Client: The target is ester cyclase, from unclassified Haladaptatus: MAVPASENERILTRIATEVWSEGKMDVLKEVMADDVGGQLPGVGDLHTREDYERAVEAYRTAFPDFTVDFQELIPADDVVTMRYTVRGTHDGEMMGIAPTGNKAEMQGSTILRFKDGKVVEEWNYGDMSGLLQQLGAM
The starting binder is a nanobody, numbered straight along its chain: QVQLAESGGGLVQPGGSLRLSCSASGGSNPILVAGWYRQAPGKQRELVASIRIFTRRGTNYADSVKGRFTISRDNVEKRVYLEMNNLKPEDTAVYYCNADDYEGDYWGQGTQVTVSS

Computed backbone of the complex, before any changes:
Amino acid sequence: MAVPASENERILTRIATEVWSEGKMDVLKEVMADDVGGQLPGVGDLHTREDYERAVEAYRTAFPDFTVDFQELIPADDVVTMRYTVRGTHDGEMMGIAPTGNKAEMQGSTILRFKDGKVVEEWNYGDMSGLLQQLGAM
Amino acid sequence: QVQLAESGGGLVQPGGSLRLSCSASGGSNPILVAGWYRQAPGKQRELVASIRIFTRRGTNYADSVKGRFTISRDNVEKRVYLEMNNLKPEDTAVYYCNADDYEGDYWGQGTQVTVSS
């Protein structure tokens, strides 16, 4: 057998695909702790799974075609680190910016911590200033 | 669903070289791990080489092929390659491409490699 992807990598991939790209919010109840902590770009601190859900909703409203491209995945015990590029078309309000119709992307990196098959923390740092420049706000 | 297609097999003399190619089509999920397996007559299928798509230096090789075979990928063309050098009669087998996304693993139909004088 090839060296398989870790369970934690599979969970991260499922979140990126089913939640962020497809909007299947119920997946988060399966794979994310109720009291998940951390932070997301443009959103700030996370204290609950509902905070994460609101962030997903906000980004998908602004970018209905939101996608996550993996650049690098680094699994280590109970952590997975990802370098990513997210992409979308600015078709809804984003941080007070009316839709521009521009295609946009944001590069970033995130660290997810897992316990018992669930995400308990995510510390995500993306290039928000680069994104805002693409939307004409900087 | 991902569909895998192998090519590049054939008949070659001992000491020769072949390059196998595997293309992936269909499916929307990222492929996390890809690899080559082989099965000789009367033997179990065995790992030859694997590559983690999103990890630098994420290659792994069977001891019997180290130094002779090289796995590589082309993310633009969605292809995985196996460069086989210094081929030996014991490398004769059907070679299968394998890919793993987060939902499961997939196999090609195989390509025959025969190393004979």
């Amino acid at each position: 057998m090839a060296v398989p992807a870790s369970e934690n990598e599979r969970i991260l991939t499922r979140i990126a695909t089913e939640v962020w790209s497809e909007g299947k919010m119920d997946v988060l109840k399966e794979v994310m702790a109720d009291d998940v902590g951390g932070q997301l770009p443009g959103v700030g601190d996370l204290h609950t799974r509902e905070d994460y859900e609101r962030a997903v909703e906000a980004y998908r409203t602004a970018f209905p075609d939101f996608t996550v491209d993996f650049q690098e995945l680094i699994p280590a015990d109970d952590v997975v680190t990802m370098r990513y590029t997210v992409r979308g078309t600015h078709d809804g309000e984003m941080m007070g910016i009316a839709p521009t119709g521009n295609k946009a992307e944001m590069q970033g990196s995130t660290i997810l911590r897992f316990k018992d098959g669930k995400v308990v923390e995510e510390w995500n740092y993306g290039d928000m200033s680069g994104l805002l420049q693409q939307l004409g706000a900087m | 669903q991902v569909q895998l297609a192998e090519s590049g097999g054939g008949l070659v003399q001992p000491g020769g070289s072949l390059r196998l190619s595997c293309s992936a089509s269909g499916g929307s999920n990222p492929i996390l791990v890809a690899g080559w397996y082989r099965q000789a007559p009367g033997k179990q299928r065995e790992l030859v080489a694997s590559i983690r798509i999103f990890t630098r230096r994420g290659t792994n090789y069977a001891d019997s092929v180290k130094g002779r075979f090289t796995i590589s990928r082309d993310n633009v063309e969605k292809r995985v390659y196996l460069e086989m050098n210094n081929l030996k009669p014991e490398d004769t087998a059907v070679y299968y491409c394998n890919a793993d996304d987060y939902e499961g693993d997939y196999w090609g139909q195989g390509t025959q490699v025969t190393v004979s004088s």
The structures and binding outcomes discussed here are computational estimates based on predicted interfaces; none has been measured.

Client: The first round makes three mutations: L to H at position 32 in CDR1, F to Y at position 54 in CDR2, and Y to D at position 102 in CDR3. What happens?

Consultant: Together they are predicted to destabilize the complex strongly, so the starting design remains the incumbent. In it, binder L32 sits on target A5, and F54 packs against target F70, E72 and L73 while pairing backbone to backbone with L73. Binder Y102 covers target R10, T13, R14 and E18 and hydrogen-bonds to E18. The variant's pose is too uncertain to read new contacts. One likely factor is the aspartate at 102, which is small and negative and would sit near target E18, but the round doesn't separate the three mutations.

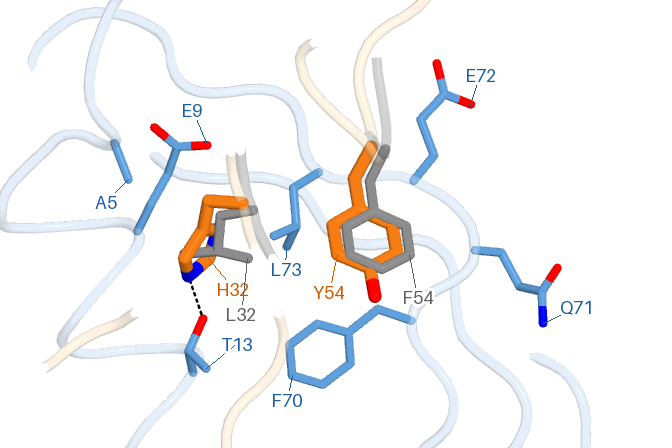
Close-up of F to Y at position 54 and L to H at position 32, with old side chains gray, new ones orange, and target residues including A5, F70, E72 and L73 blue. Only one of the repeated predictions is pictured each time, with dashes for its possible hydrogen bonds; the description keeps to bonds found in a majority of the models.

Client: Next is R to P at position 56 in CDR2, alone.

Consultant: It is predicted to leave the complex about as stable as before, and the incumbent stays. Binder R56 lies near target R83, two positive charges together. P56 rests on target E72 instead, while binder S50 loses its contact with target A2. Removing a like-charge pair could be expected to help, yet the contacts don't show why the net effect is nil.

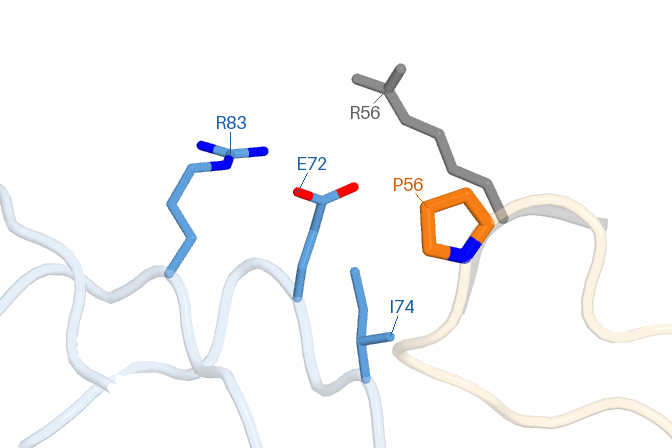
Close-up of R to P at position 56, with target residues E72, I74 and R83.

Client: What about T to V at position 55, also in CDR2?

Consultant: This one is predicted to stabilize the complex, and V55 enters the incumbent. The T55 side chain hydrogen-bonds to the backbone of target L73; V55 gives that up for light contact with target E9, L73 and P75. Elsewhere, binder Y102 gains a hydrogen bond to target T17 but no longer packs on E18, and binder R52 loses its bond to the backbone of P4. Valine's nonpolar surface may suit L73 and P75, though such faint contacts explain the gain only weakly.

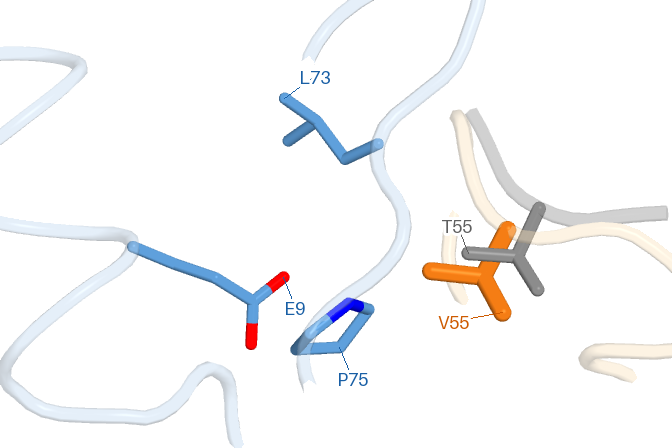
Close-up of T to V at position 55, with target residues E9, L73 and P75.

Client: Then D to E at position 100 in CDR3, which keeps the charge and lengthens the side chain.

Consultant: No real change in stability is predicted, so D100 stays. Binder D100 forms a salt bridge with target R10. E100 keeps it, packs on R10 and adds a side-chain hydrogen bond to the backbone of target A5. Binder Y102 regains its packing on E18 but loses its bond to T17, a trade that may partly offset the new contacts.

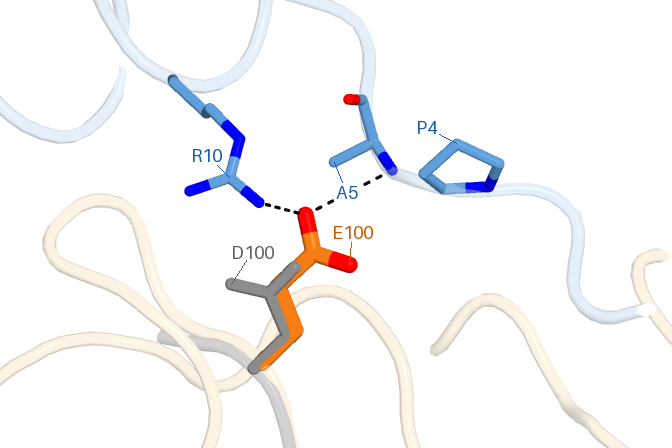
Close-up of D to E at position 100, with target residues P4, A5 and R10.

Client: The following round combines L to N at position 32, R to K at position 52 and V to N at position 55.

Consultant: The trio is predicted to destabilize the complex strongly; the incumbent is unchanged. There, binder L32 packs on target A5, R52 packs on V3 and forms a salt bridge with E9, and V55 lightly touches E9, L73 and P75. No reliable pose emerges for the variant. Two of the mutations put polar asparagine where nonpolar side chains meet the target, a plausible cause, but no single mutation can be blamed.

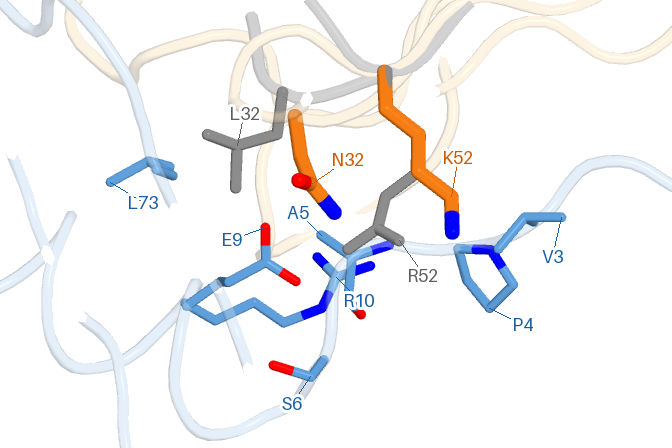
Close-up of R to K at position 52 and L to N at position 32, the variant laid onto the earlier design's pose, with target residues including V3, A5 and E9.

Client: Now S to R at position 50 in CDR2, by itself.

Consultant: It is predicted to destabilize the complex, and S50 is kept. The small serine packs on target A2, whereas R50 packs on target V3. A likely reason is that a bulky, charged side chain finds no charged partner beside these small nonpolar residues.

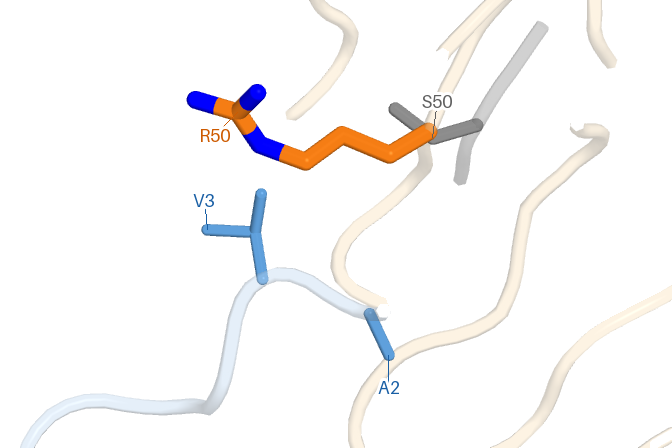
Close-up of S to R at position 50, with target residues A2 and V3.

Client: Position 50 appears again, S to N, together with R to I at position 56 and D to P at position 100.

Consultant: A strongly destabilized complex is predicted, and all three are dropped. In the incumbent, binder S50 packs on target A2, R56 now forms a salt bridge with target E72, and D100 forms one with R10. Isoleucine and proline carry no charge, so neither salt bridge could survive, which may account for much of the loss. The pose is too uncertain to check, and the shares can't be divided.

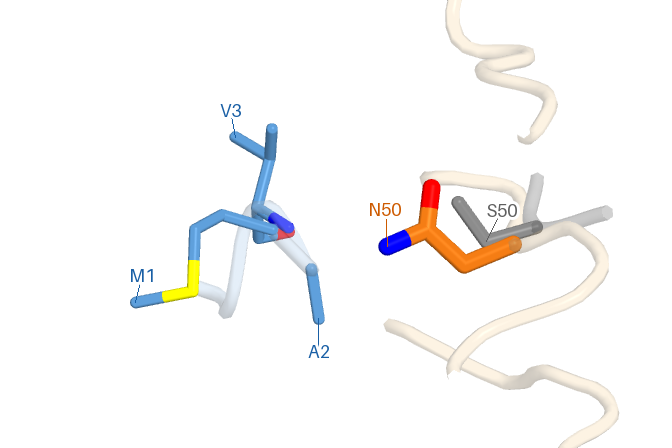
Close-up of S to N at position 50, with target residues M1, A2 and V3.

Client: Another triple: R to P at position 56, D to E at position 100, and E to K at position 103 in CDR3.

Consultant: This combination is predicted to stabilize the complex, and all three mutations join the incumbent. P56 gives up the salt bridge with target E72 but packs on E72 and I74. E100 keeps its salt bridge with R10, packs on P4 and R10, and hydrogen-bonds to the backbone of A5. Binder E103 had been near target E18, negative beside negative; K103 lightly touches R10 and E18. Relieving that repulsion may contribute, since the other two mutations were each neutral alone in earlier incumbents, but K103 is never tested by itself.

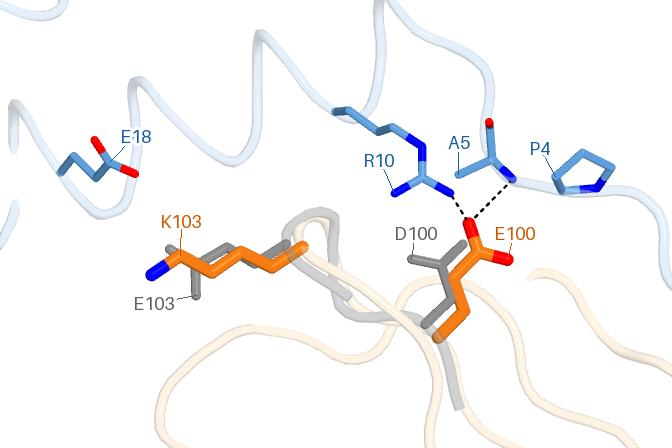
Close-up of D to E at position 100 and E to K at position 103, with target residues P4, A5, R10 and E18.

Client: Next, P to S at position 30 in CDR1 and Y to I at position 102.

Consultant: The pair is predicted to destabilize the complex strongly, so P30 and Y102 remain. Binder P30 packs on target T13 and F70; S30 has no lasting contact. Y102 had packed on R10, T13, R14 and E18 and hydrogen-bonded to E18, but I102 reaches only T13 and R14. Isoleucine has no polar group to replace that side-chain hydrogen bond, a probable part of the loss, though P30S may contribute too.

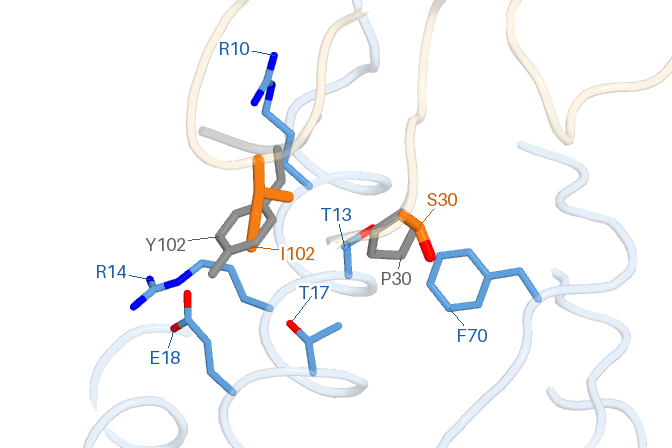
Close-up of Y to I at position 102 and P to S at position 30, with target residues including T13, R14, E18 and F70.

Client: D to E at position 105, near the end of CDR3?

Consultant: Stability is predicted to stay about the same, and D105 is retained. Neither side chain has a lasting contact with the target, which fits the flat result. The backbone hydrogen bond from binder Y102 to target R10 disappears, without visible cost.

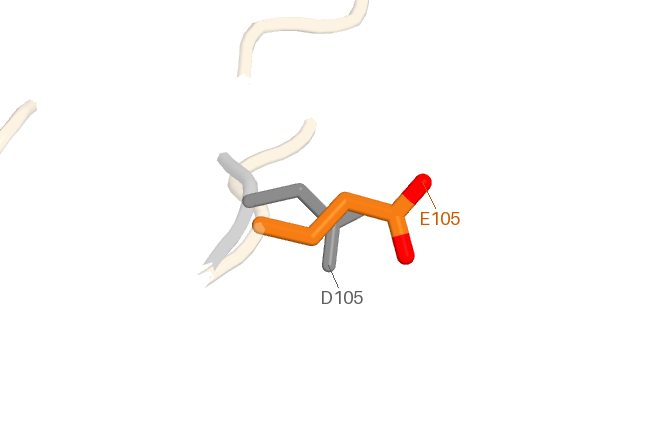
Close-up of D to E at position 105, with no target residue near enough to be drawn.

Client: Then L to T at position 32, V to T at position 33, both in CDR1, and F to K at position 54.

Consultant: The complex is predicted to be strongly destabilized, and the incumbent holds. Its L32 packs on target A5 and F70, V33 on P4 and A5, and F54 on F70, E72 and L73. All three replacements are more polar, and lysine also lacks the aromatic ring, so lost nonpolar packing is the likely reason. With no dependable pose, the individual effects stay unknown.

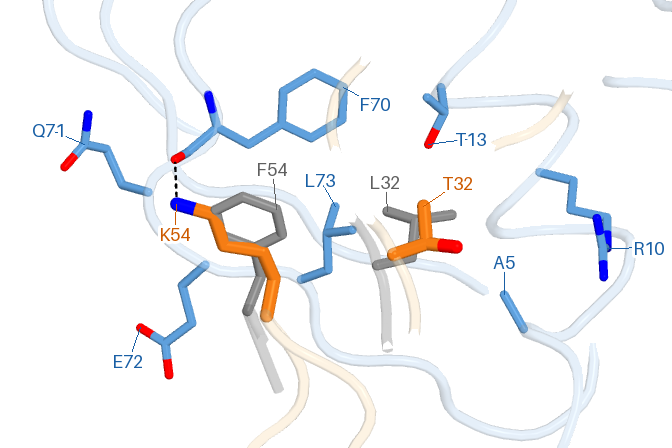
Close-up of F to K at position 54 and L to T at position 32, with target residues including A5, F70, E72 and L73.

Client: Position 55 returns, V to T, alongside R to G at position 57 in CDR2.

Consultant: The pair is predicted to stabilize the complex, and both mutations are carried forward. V55 packs on target P75; T55 restores the side-chain hydrogen bond to the backbone of L73. Binder R52 also regains its bond to the backbone of P4. Position 57 has no lasting target contact before or after. The recovered hydrogen bonds may help, but T to V was favorable earlier, so the surrounding sequence or R57G could matter.

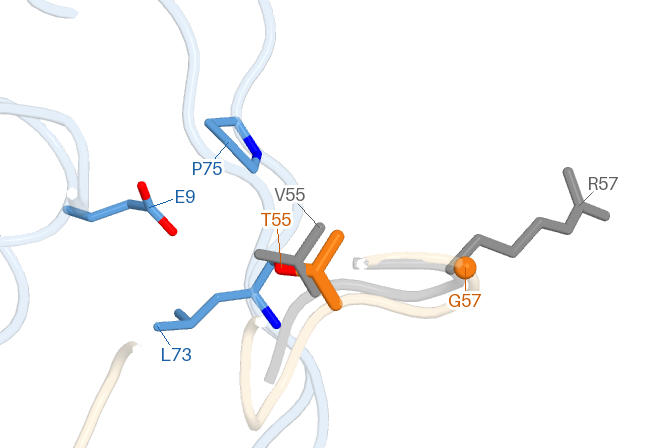
Close-up of V to T at position 55 and R to G at position 57, with target residues E9, L73 and P75.

Client: What do E to D at position 100 and Y to K at position 102 do together?

Consultant: They are predicted to destabilize the complex strongly, and neither is kept. D100 retains the salt bridge with target R10 but loses the packing on P4 and R10 and the bond to the backbone of A5. K102 only grazes target E7 and R10, where Y102 had broad packing and a hydrogen bond to E18. Losing the aromatic ring and placing a positive charge near R10 probably hurt.

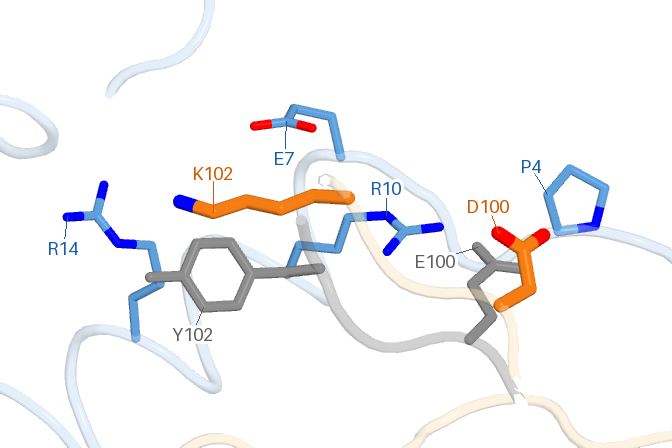
Close-up of Y to K at position 102 and E to D at position 100, the old binder laid onto the new pose, with target residues P4, E7, R10 and R14.

Client: And R to H at position 52 with F to Y at position 54?

Consultant: This round is predicted to stabilize the complex; H52 and Y54 enter the incumbent. H52 trades the salt bridge with target E9 and the bond to P4's backbone for packing on V3 and a side-chain hydrogen bond to V3's backbone. Y54 keeps every contact F54 had with F70, E72 and L73. Retaining the aromatic ring probably lets position 54 tolerate the change, but the gain can't be assigned to either mutation.

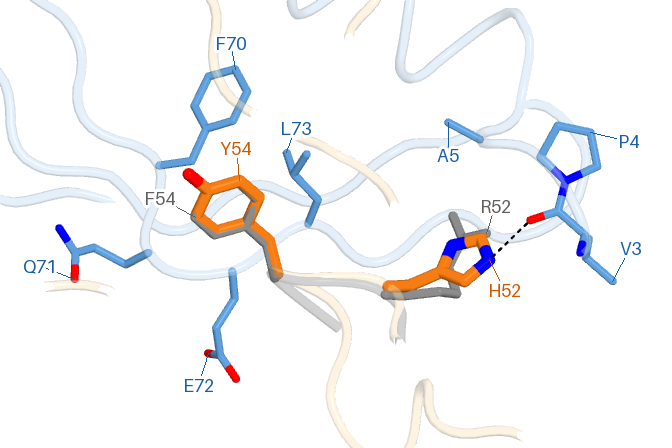
Close-up of F to Y at position 54 and R to H at position 52, with target residues including V3, F70, E72 and L73.

Client: E to R at position 100 and Y to H at position 102?

Consultant: Together they are predicted to destabilize the complex, so E100 and Y102 stay. R100 swaps the salt bridge with target R10 and the bond to A5's backbone for a bond to A2's backbone. H102 still packs on R10, T13 and R14 and hydrogen-bonds to E18, but no longer packs on E18. The reversed charge at 100, now positive like R10, is a likely contributor.

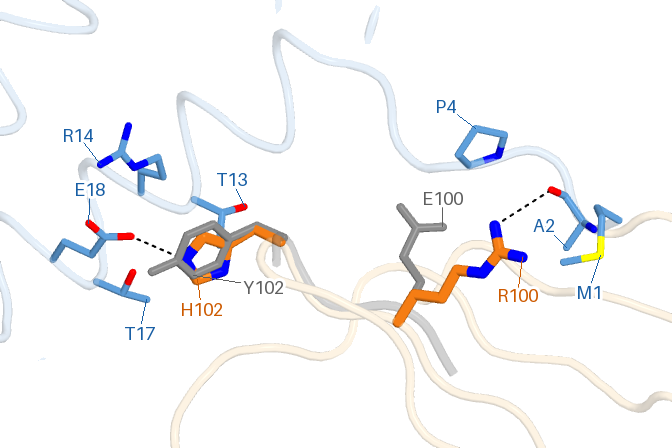
Close-up of Y to H at position 102 and E to R at position 100, with target residues including A2, P4, T13, R14 and E18.

Client: Which design finishes as the best?

Consultant: The one carrying H52 and Y54, predicted to form a far more stable complex than the start. It also differs by P56, G57, E100 and K103, while position 55 is back to threonine: QVQLAESGGGLVQPGGSLRLSCSASGGSNPILVAGWYRQAPGKQRELVASIHIYTPGGTNYADSVKGRFTISRDNVEKRVYLEMNNLKPEDTAVYYCNAEDYKGDYWGQGTQVTVSS

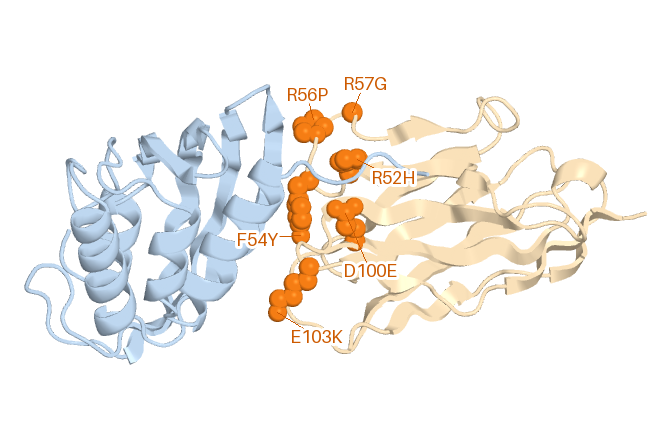
The whole final complex, target pale blue and binder pale orange, with side chains that differ from the start as orange spheres.

Client: So what does this target want from a binder?

Consultant: The predictions favor a nonpolar patch flanked by well-placed polar groups. Binder P30, L32 and V33 cover target A5, T13 and F70; every polar swap there falls in a losing round, though always with other mutations. Position 54 wants an aromatic ring against F70, E72 and L73. Position 102 favors tyrosine, which combines packing with a hydrogen bond to E18; D, I, K and H all appear in losing combinations. Position 100 wants a negative charge facing R10, with glutamate reaching further than aspartate, so avoid proline or arginine there.

Position 50 should stay small, since arginine alone is unfavorable. Position 55 accepts threonine or valine depending on context, and position 52 accepts histidine in the final setting. Proline at 56 is neutral alone but sits well in the final design. At 103, avoiding a negative charge near E18 looks sensible, though unproven in isolation.